# An antibody Fv against a CRM domain-containing protein

The target was a CRM domain-containing protein from Betaproteobacteria.

Target sequence: MTRVLSPALRRDLKARAHGLEPVAWIGDSGLSDALIAEVERALAAHELIKVRAASLGREARETAMAEICERCAAQPVQRIGKVLVIYRKKPEPKKAGPR

Starting Fv, numbered sequentially along each chain: VH: DVQLQESGPSLVKPSQTLSLTCSVTGDSVTSSARSWIRKFPGNRLEYMGYVYSSGNIYYNPSLKSRISITRDTSKNQYYLDLNSVTTEDTATYYCANNSDGYWGQGTLVTVSA VL: DIVLTQSPATLSVTPGNSVSLSCRASQSVKIRLHWYQQKSHESPRLLIKFTDELQSGIPSRFSGSGSGTDFTLSINSVETEDFGMYFCQQYFSEPYTFGGGTKLEIK

The two are predicted to dock like this:
């Protein structure tokens, strides 16, 4: 289950993603639990990330993006060749104080 | 337009295998993760397992040795097999689309001698 | 497994009044908490995903709030079609789990 991106936010994220370097790579093991954990950590740290999927064919890249986004509660932004661009907004810090 | 429909037996004897089919119309069975969920008497709900778009599968550990989920993309269906059932497996069984939270109508399966 | 505890088990309300339903998790699920409605002889219907994201076609009198372990479903000015069962569900850690439900009934 994933959140939906507005068209305006998607456009902004595409622009922000332009200069980013990939932070995770889908290897010969595909969508292993280790990869998902790595993507989870990267999303928690950076919100907007690139995942390189050079080992996968076109259809496999499409299904990989869907699975990653579902498992990580992330939103698909764009596929650029063999690179998957995904986003998950970090929780806003809660204001100090009560209940 | 998108529909999920469970089908299979309504009565199964203890120790047998419960087999159910989910027929998907208006959408591809591979477009999202597809799950099996059951509701016991008394309103307790349990996620049994799901198959991701890629074909990767998750089984609830409580059912791991007894459950099998498969799919047939050419028929646009996915399936549940639950082995060695007991009366504690009596429940309403649902198929569901994980991405939008849409559920089929459900089918009551009673396990009884 | 993450246990979700819903309270009250039953909530009687006169149509037009407002109610709040509670869901508490045994450990943090961050914001990955969803709410379902199930009426008699129907399948569950998703109302709210990710704590506060109202689904298309759901009346605006429904709203959700919370984070971490404490979550609330609010219904402003309950209507007669709102009576039924309400379940919370976490989508944070496998196996995904449901609360025991709150029955909303006419007073």
């Amino acid at each position: 289950m994933t959140r939906v991106l507005s068209p305006a936010l998607r456009r902004d994220l595409k622009a922000r993603a332009h200069g980013l370097e990939p932070v995770a790579w889908i290897g010969d093991s595909g969508l292993s639990d280790a990869l998902i954990a790595e993507v989870e950590r990267a999303l928690a740290a950076h919100e907007l990330i690139k995942v390189r999927a050079a080992s996968l064919g076109r259809e496999a890249r499409e299904t990989a993006m869907a699975e990653i986004c579902e498992r990580c509660a992330a939103q698909p932004v764009q596929r650029i060749g063999k690179v998957l661009v995904i986003y998950r907004k970090k929780p806003e810090p809660k204001k100090a104080g009560p209940r | 337009d998108v529909q999920l429909q469970e089908s299979g037996p309504s009565l199964v004897k203890p120790s047998q295998t419960l087999s159910l089919t989910c027929s998907v119309t208006g959408d591809s069975v591979t477009s999202s993760a597809r799950s099996w969920i059951r509701k016991f008497p008394g309103n307790r709900l349990e996620y049994m397992g799901y198959v991701y778009s890629s074909g990767n599968i998750y089984y609830n550990p409580s059912l791991k040795s007894r459950i099998s989920i498969t799919r047939d993309t050419s028929k646009n269906q996915y399936y549940l097999d639950l082995n060695s059932v007991t009366t504690e497996d009596t429940a309403t069984y649902y198929c569901a689309n994980n991405s939008d939270g849409y559920w089929g109508q459900g089918t009551l399966v009673t396990v009884s001698a | 497994d993450i246990v979700l505890t819903q309270s009250p088990a039953t909530l009687s309300v006169t149509p037009g009044n407002s109610v709040s339903l509670s869901c508490r998790a045994s450990q943090s699920v961050k914001i990955r908490l969803h709410w379902y409605q199930q009426k008699s002889h129907e399948s569950p219907r998703l109302l709210i995903k990710f704590t506060d994201e109202l689904q298309s076609g759901i009346p605006s009198r429904f709203s959700g709030s919370g984070s971490g372990t404490d979550f609330t479903l609010s219904i402003n000015s309950v209507e007669t079609e709102d009576f039924g069962m309400y379940f919370c569900q976490q989508y944070f850690s496998e196996p995904y789990t449901f609360g025991g439900g709150t029955k909303l009934e006419i007073k």

Every structure and effect on binding here came from computation, not experiment.

## Heavy CDR2 and the surrounding loops

In a word, the prediction for heavy S53A + heavy S99R was better. The starting Fv had no reliable placement on the target. In this variant, heavy A53 rested against target T63, and heavy R99 grazed target M1, T2 and E70. Alanine suits a threonine's methyl group and arginine complements glutamate, but neither mutation could be credited alone. The pair became the parent sequence.

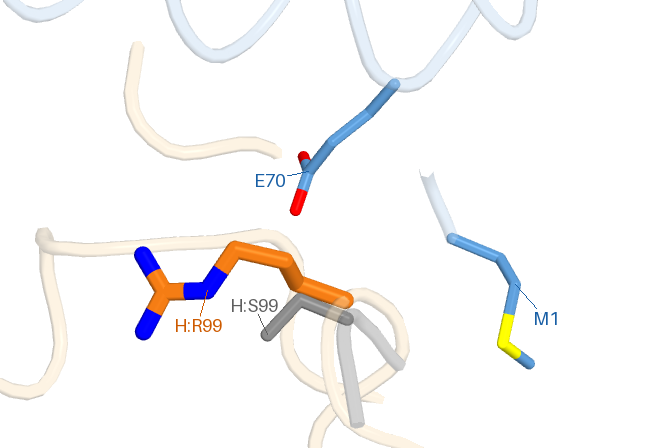
Heavy S99R near target M1 and E70, with the old side chain gray, the new one orange and target residues blue. Dashes in these pictures mark polar contacts in a single prediction; the text goes by what most predictions agree on, which may be fewer bonds.

Following heavy S54Y, the Fv was expected to bind far less tightly. The serine had hydrogen-bonded to target E67, and with a bulky ring in its place the complex could no longer be modelled with confidence.

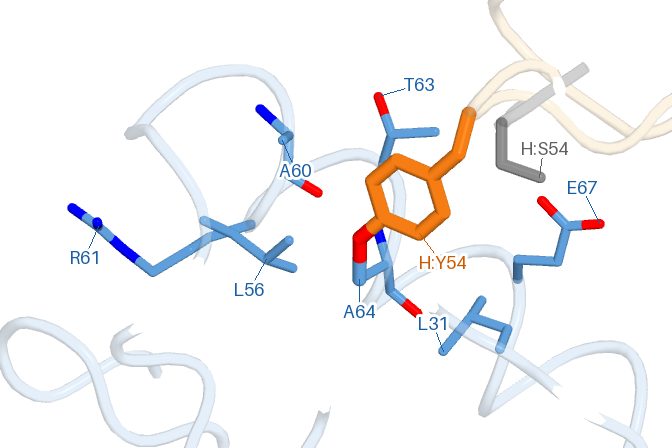
Heavy S54Y with target L31, L56, T63, A64 and E67.

Heavy N56H + light F50Y seemed to diminish predicted affinity sharply. Heavy N56 had hydrogen-bonded to target E67, while light F50 lay against target M1, T2, R3 and A73. No dependable arrangement remained, perhaps because histidine missed the amide's geometry or the added hydroxyl fitted poorly.

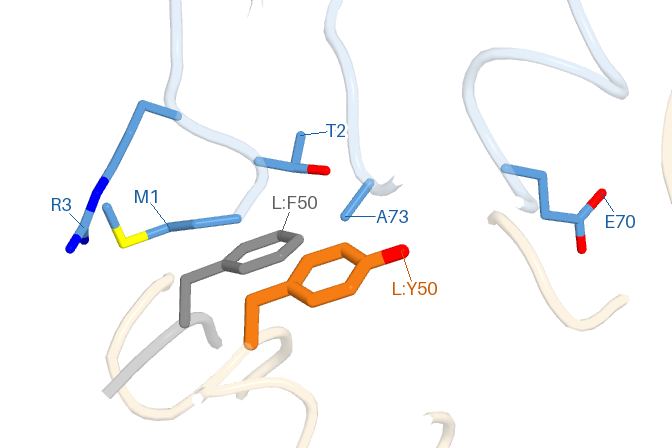
Light F50Y with target M1, T2, R3, E70 and A73.

Within the Fv, heavy S54Y + light I31D increased predicted affinity. Light I31 had only brushed target R3, whereas aspartate formed a salt bridge with it, replacing one from light D52. Heavy Y54 nestled among target G30, L31, L56, T63, A64 and E67, hydrogen-bonding to E67 through its own backbone, and heavy N56 also settled against E67.

Since the tyrosine had failed alone, the new salt bridge may have secured an orientation in which the ring could use this largely nonpolar patch. Light I31D was never tested separately. Both mutations entered the parent sequence.

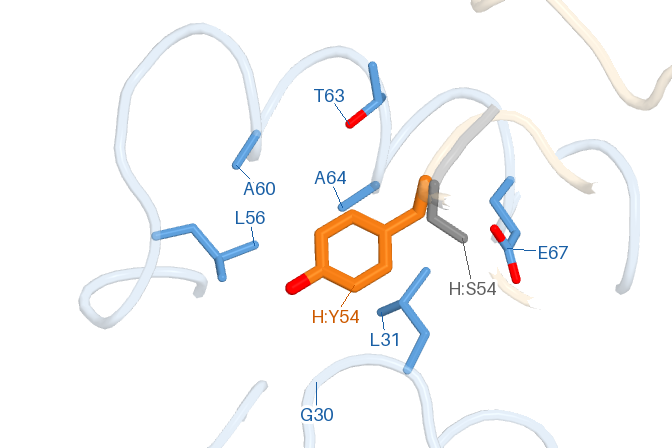
Heavy S54Y with target G30, L31, L56, T63, A64 and E67.

Introducing heavy R99S gave a steep decline in predicted binding, and the Fv's position became uncertain. The arginine had bonded to target E70 through its backbone, which serine could also do, so that contact did not explain the loss. Its length or positive charge may have mattered.

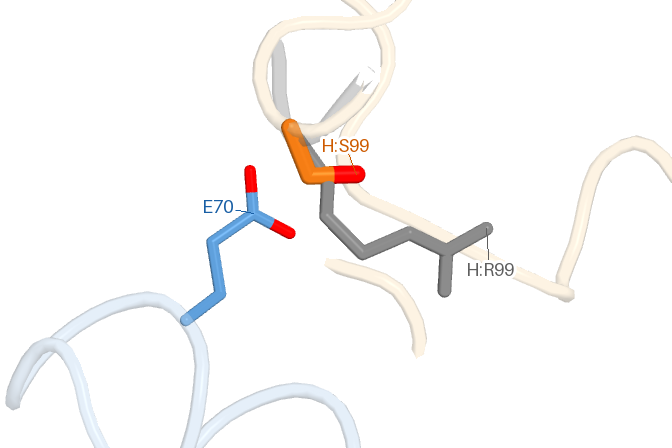
Heavy R99S near target E70, overlaid on the parent's pose.

The computed outcome of heavy Y52L + heavy G55P was a severely destabilized complex. Heavy Y52 had leaned on target E67 and R71, and heavy G55 had skimmed E67. Leucine lacks a flat face for those long side chains, and proline restricts the backbone, so either could explain why no credible binding mode emerged.

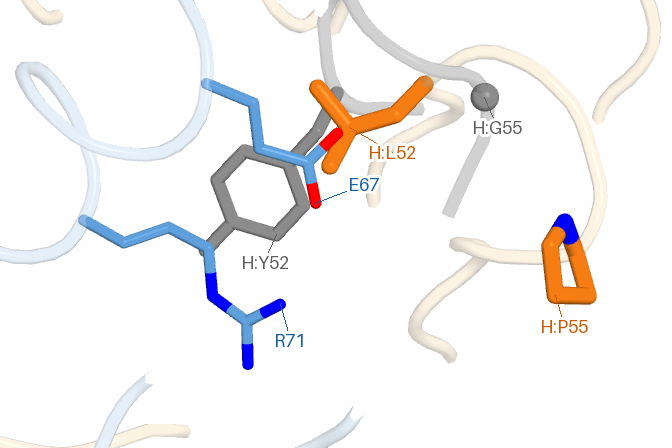
Heavy Y52L + heavy G55P near target E67 and R71, overlaid on the parent's pose.

The predicted verdict on heavy Y54I + light E53N was much worse, with no trustworthy placement. Branched isoleucine may have covered the patch around target L31 and L56 less well than a ring. Asparagine also removed the negative charge that light E53 had held against target R3.

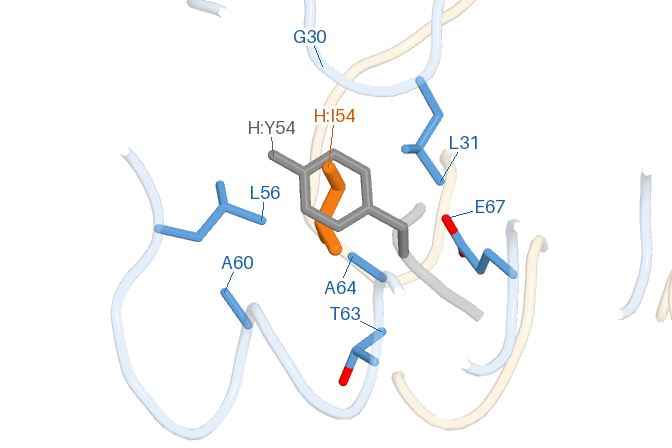
Heavy Y54I with target L31, L56, T63, A64 and E67.

After heavy Y52L + light D52Y, the Fv was expected to bind much more weakly, and its orientation was unresolved. Light D52 had no lasting target contact, so suspicion fell again on removing the heavy Y52 ring from target E67 and R71, although that mutation was never isolated.

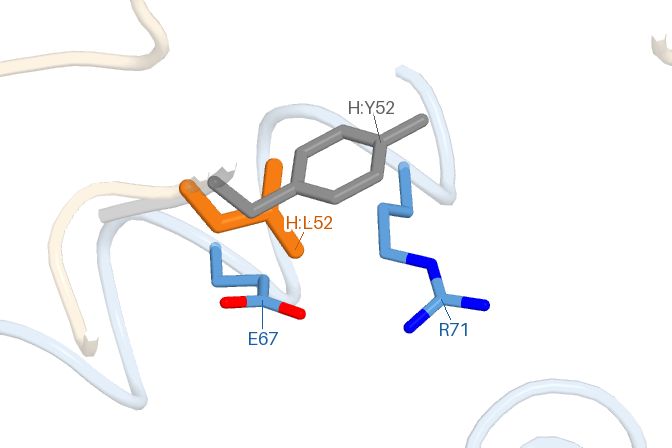
Heavy Y52L near target E67 and R71, overlaid on the parent's pose.

## The CDR3 loops and heavy CDR1

Light Y91N appeared to enhance predicted affinity greatly. The tyrosine had pressed against target E70 and hydrogen-bonded to it, while asparagine only grazed target M1. Light E53 also lost its packing against target R3. These contacts did not explain the gain, though a smaller side chain may have let the surrounding loops seat better. The mutation joined the parent sequence.

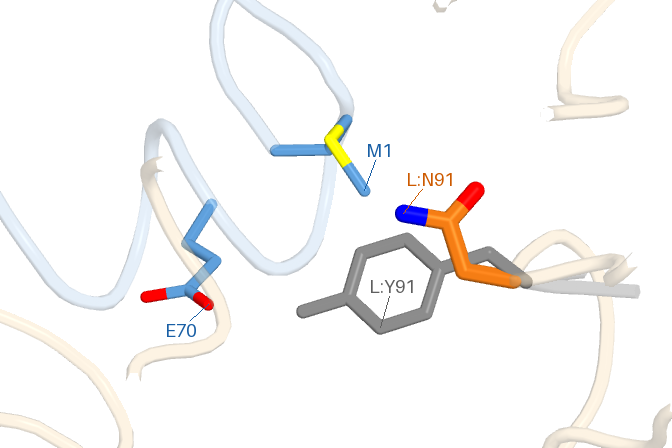
Light Y91N with target M1 and E70.

Heavy A33E + heavy Y54G strongly decreased the Fv's computed affinity. Heavy E33 kept the backbone hydrogen bond to target E70 but brought a like charge against it. Glycine kept the backbone bond to target E67 while vacating the nonpolar patch. Heavy A53 traded target T63 for E67 and E70, heavy G55 bonded to E67, and light F50 left target A73. The extra hydrogen bonds apparently could not compensate.

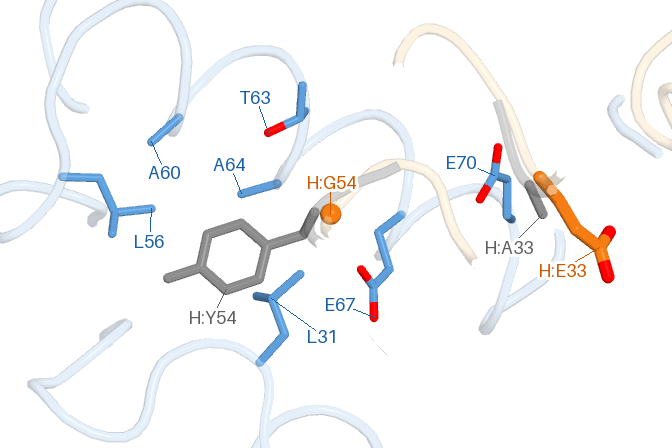
Heavy A33E + heavy Y54G with target L31, L56, E67 and E70.

Putting in heavy N98R produced a large drop in predicted binding. The backbone-to-backbone hydrogen bond with target M1 survived, heavy S32 gained a bond to target E70, and light E53 formed a salt bridge with target R3. However, heavy R99 came off target T2. The contacts gave no clear explanation, though adjacent arginines may have crowded the loop.

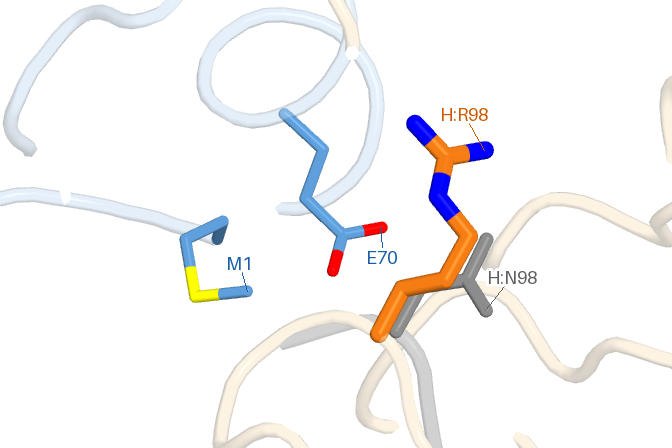
Heavy N98R with target M1 and E70.

Heavy S31N + light E53Y was computed to leave the complex far less stable, without a well-defined geometry. Heavy S31 had only skimmed target A66, whereas light E53 had hydrogen-bonded to the backbone of target V4, making it the likelier culprit.

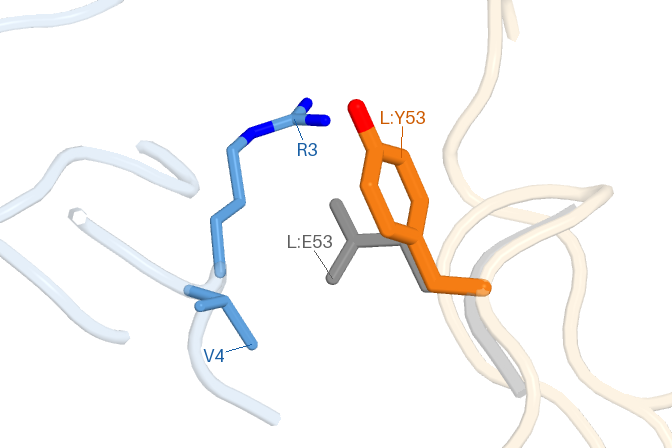
Light E53Y near target R3 and V4, overlaid on the parent's pose.

Summed up briefly, heavy Y54D + heavy R99G was predicted to be far worse, and no convincing complex emerged. Aspartate brought a negative charge to the nonpolar patch beside target E67, while glycine removed the side chain resting on target T2. Either could have been costly.

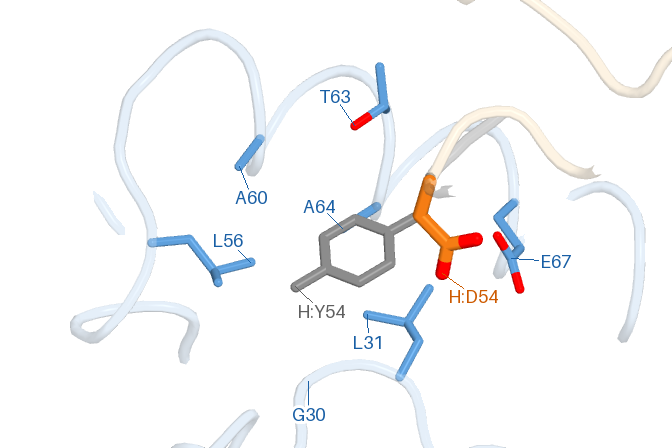
Heavy Y54D near target L31, L56, T63 and E67, overlaid on the parent's pose.

With heavy S31A, the Fv was expected to bind about as tightly as the parent sequence. Alanine brushed target A66 just as serine had, suggesting that the hydroxyl contributed little. Light R32 no longer sat near the like-charged target R88, without evident benefit. The parent sequence was kept.

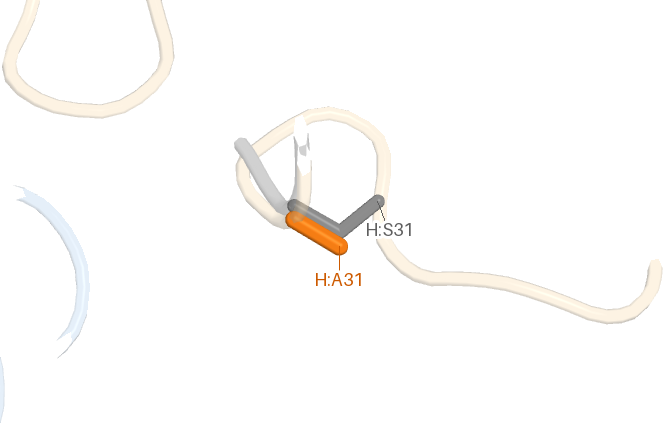
Heavy S31A, with no target residue close enough to draw.

## Heavy CDR2 and light CDR2

Heavy Y54S + heavy D100Y seemed to cut predicted affinity substantially. Serine bonded to target E67 through both backbone and side chain but left the nonpolar patch bare, and heavy N56 lost its packing against E67. Heavy Y100 just reached target T2, where aspartate had made no sustained contact. Polar bonds again appeared a poor substitute for the ring at heavy 54.

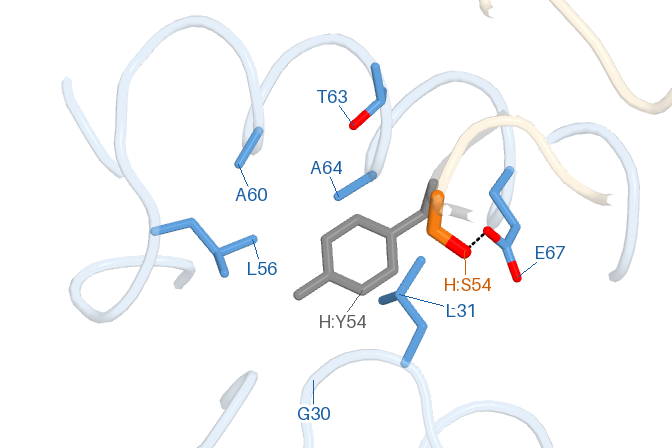
Heavy Y54S with target L31, L56, T63, A64 and E67.

On its own, light E53Y greatly decreased modelled affinity and left the Fv without a reliable position. This mutation was therefore enough to account for the earlier result with heavy S31N. Tyrosine may have been unable to reproduce the glutamate's bond to the target V4 backbone, or too bulky in these surroundings.

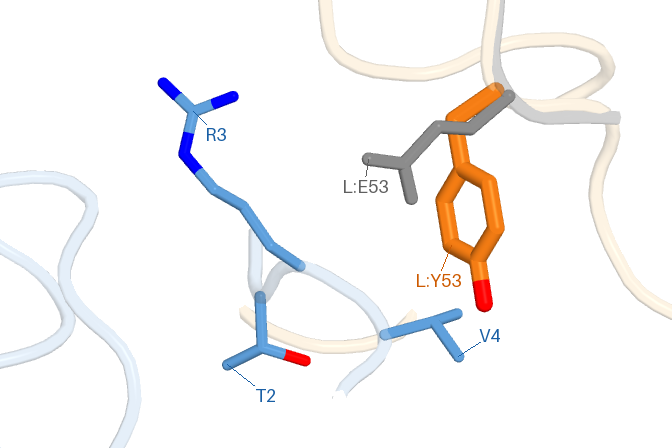
Light E53Y near target T2, R3 and V4, overlaid on the parent's pose.

Introducing heavy S32K + heavy Y54Q brought a major decline in predicted binding, and the arrangement became doubtful. Heavy S32 had lightly contacted target E70, so lysine offered a complementary charge but much more bulk. Flexible, polar glutamine was probably a poor replacement for the ring against target L31 and L56.

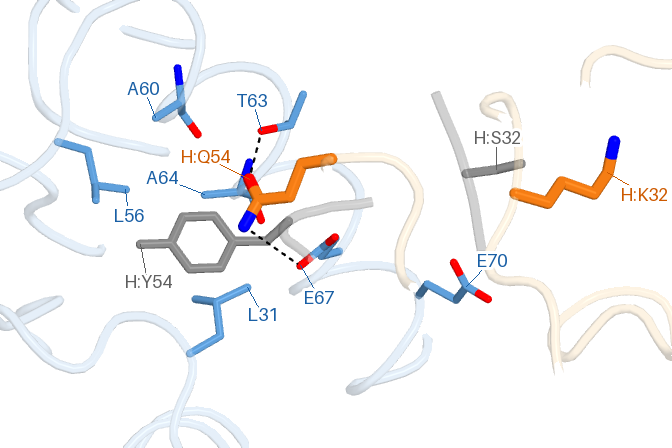
Heavy S32K + heavy Y54Q with target L31, L56, E67 and E70.

The computed outcome of light F50Q + light E53Y was an essentially unchanged stability. Light Q50 gave up the ring's broad coverage, keeping target T2 and adding backbone-mediated hydrogen bonds with target R3. Light Y53 lay against R3 instead of bonding to target V4. Heavy Y52 and heavy N98 gained contacts with target E70, and light K49 packed against T2. Meanwhile, the heavy N98 bond to target M1, the heavy R99 contact with T2 and the light D31 salt bridge disappeared.

Glutamine thus offset a mutation that was damaging alone, possibly by making room for the new ring. The parent sequence was retained.

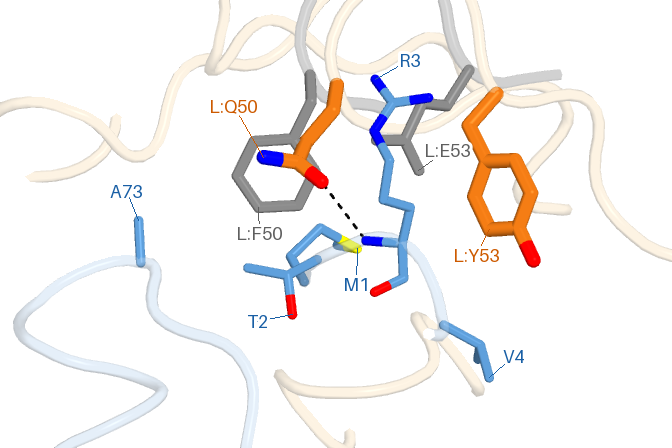
Light F50Q + light E53Y with target M1, T2, R3, V4 and A73.

## The whole interface

The best design carried heavy S53A + S54Y + S99R and light I31D + Y91N. It was predicted to bind far better than the start, with a confidently modelled interface.

Final sequence: VH: DVQLQESGPSLVKPSQTLSLTCSVTGDSVTSSARSWIRKFPGNRLEYMGYVYAYGNIYYNPSLKSRISITRDTSKNQYYLDLNSVTTEDTATYYCANNRDGYWGQGTLVTVSA VL: DIVLTQSPATLSVTPGNSVSLSCRASQSVKDRLHWYQQKSHESPRLLIKFTDELQSGIPSRFSGSGSGTDFTLSINSVETEDFGMYFCQQNFSEPYTFGGGTKLEIK

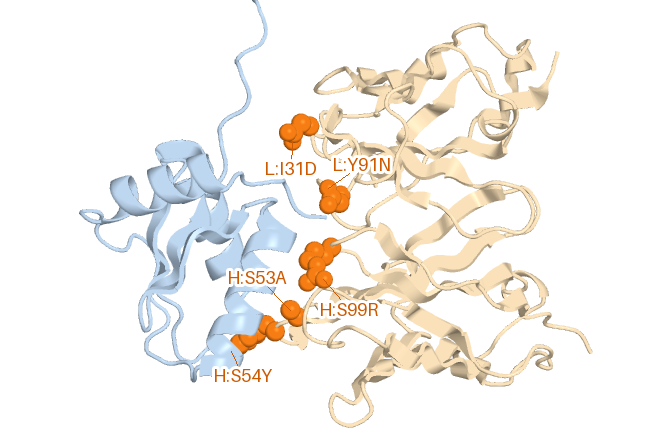
The final complex, with the target pale blue, the Fv pale orange and side chains differing from the start as orange spheres.

Along the target's helix, the predictions favored tyrosine at heavy 54 against the L31, L56, T63 and A64 patch, provided light D31 was present to pair with target R3. Heavy Y52 lay across target E67 and R71, small heavy A53 met T63, and the heavy N56 amide bonded to E67 and the L31 backbone. Heavy A33 held target E70 through its backbone.

At the target's N-terminus, they favored asparagine at heavy 98, bonded through its backbone to M1, and arginine at heavy 99 against T2. Light H34, L46, K49 and F50 surrounded target M1, light E53 bonded to the target V4 backbone, and light R32 reached target R71 and A73. Light 91 did better with asparagine than tyrosine, and heavy 31 accepted serine or alanine.

The predictions argued against shortening heavy R99, putting arginine at heavy 98, or placing tyrosine at light 53 while keeping light F50. Removing the ring at heavy 52 or 54 also fared badly, though always alongside another mutation. Overall, they favored aromatic coverage of the helix together with a polar grip on the target's N-terminus.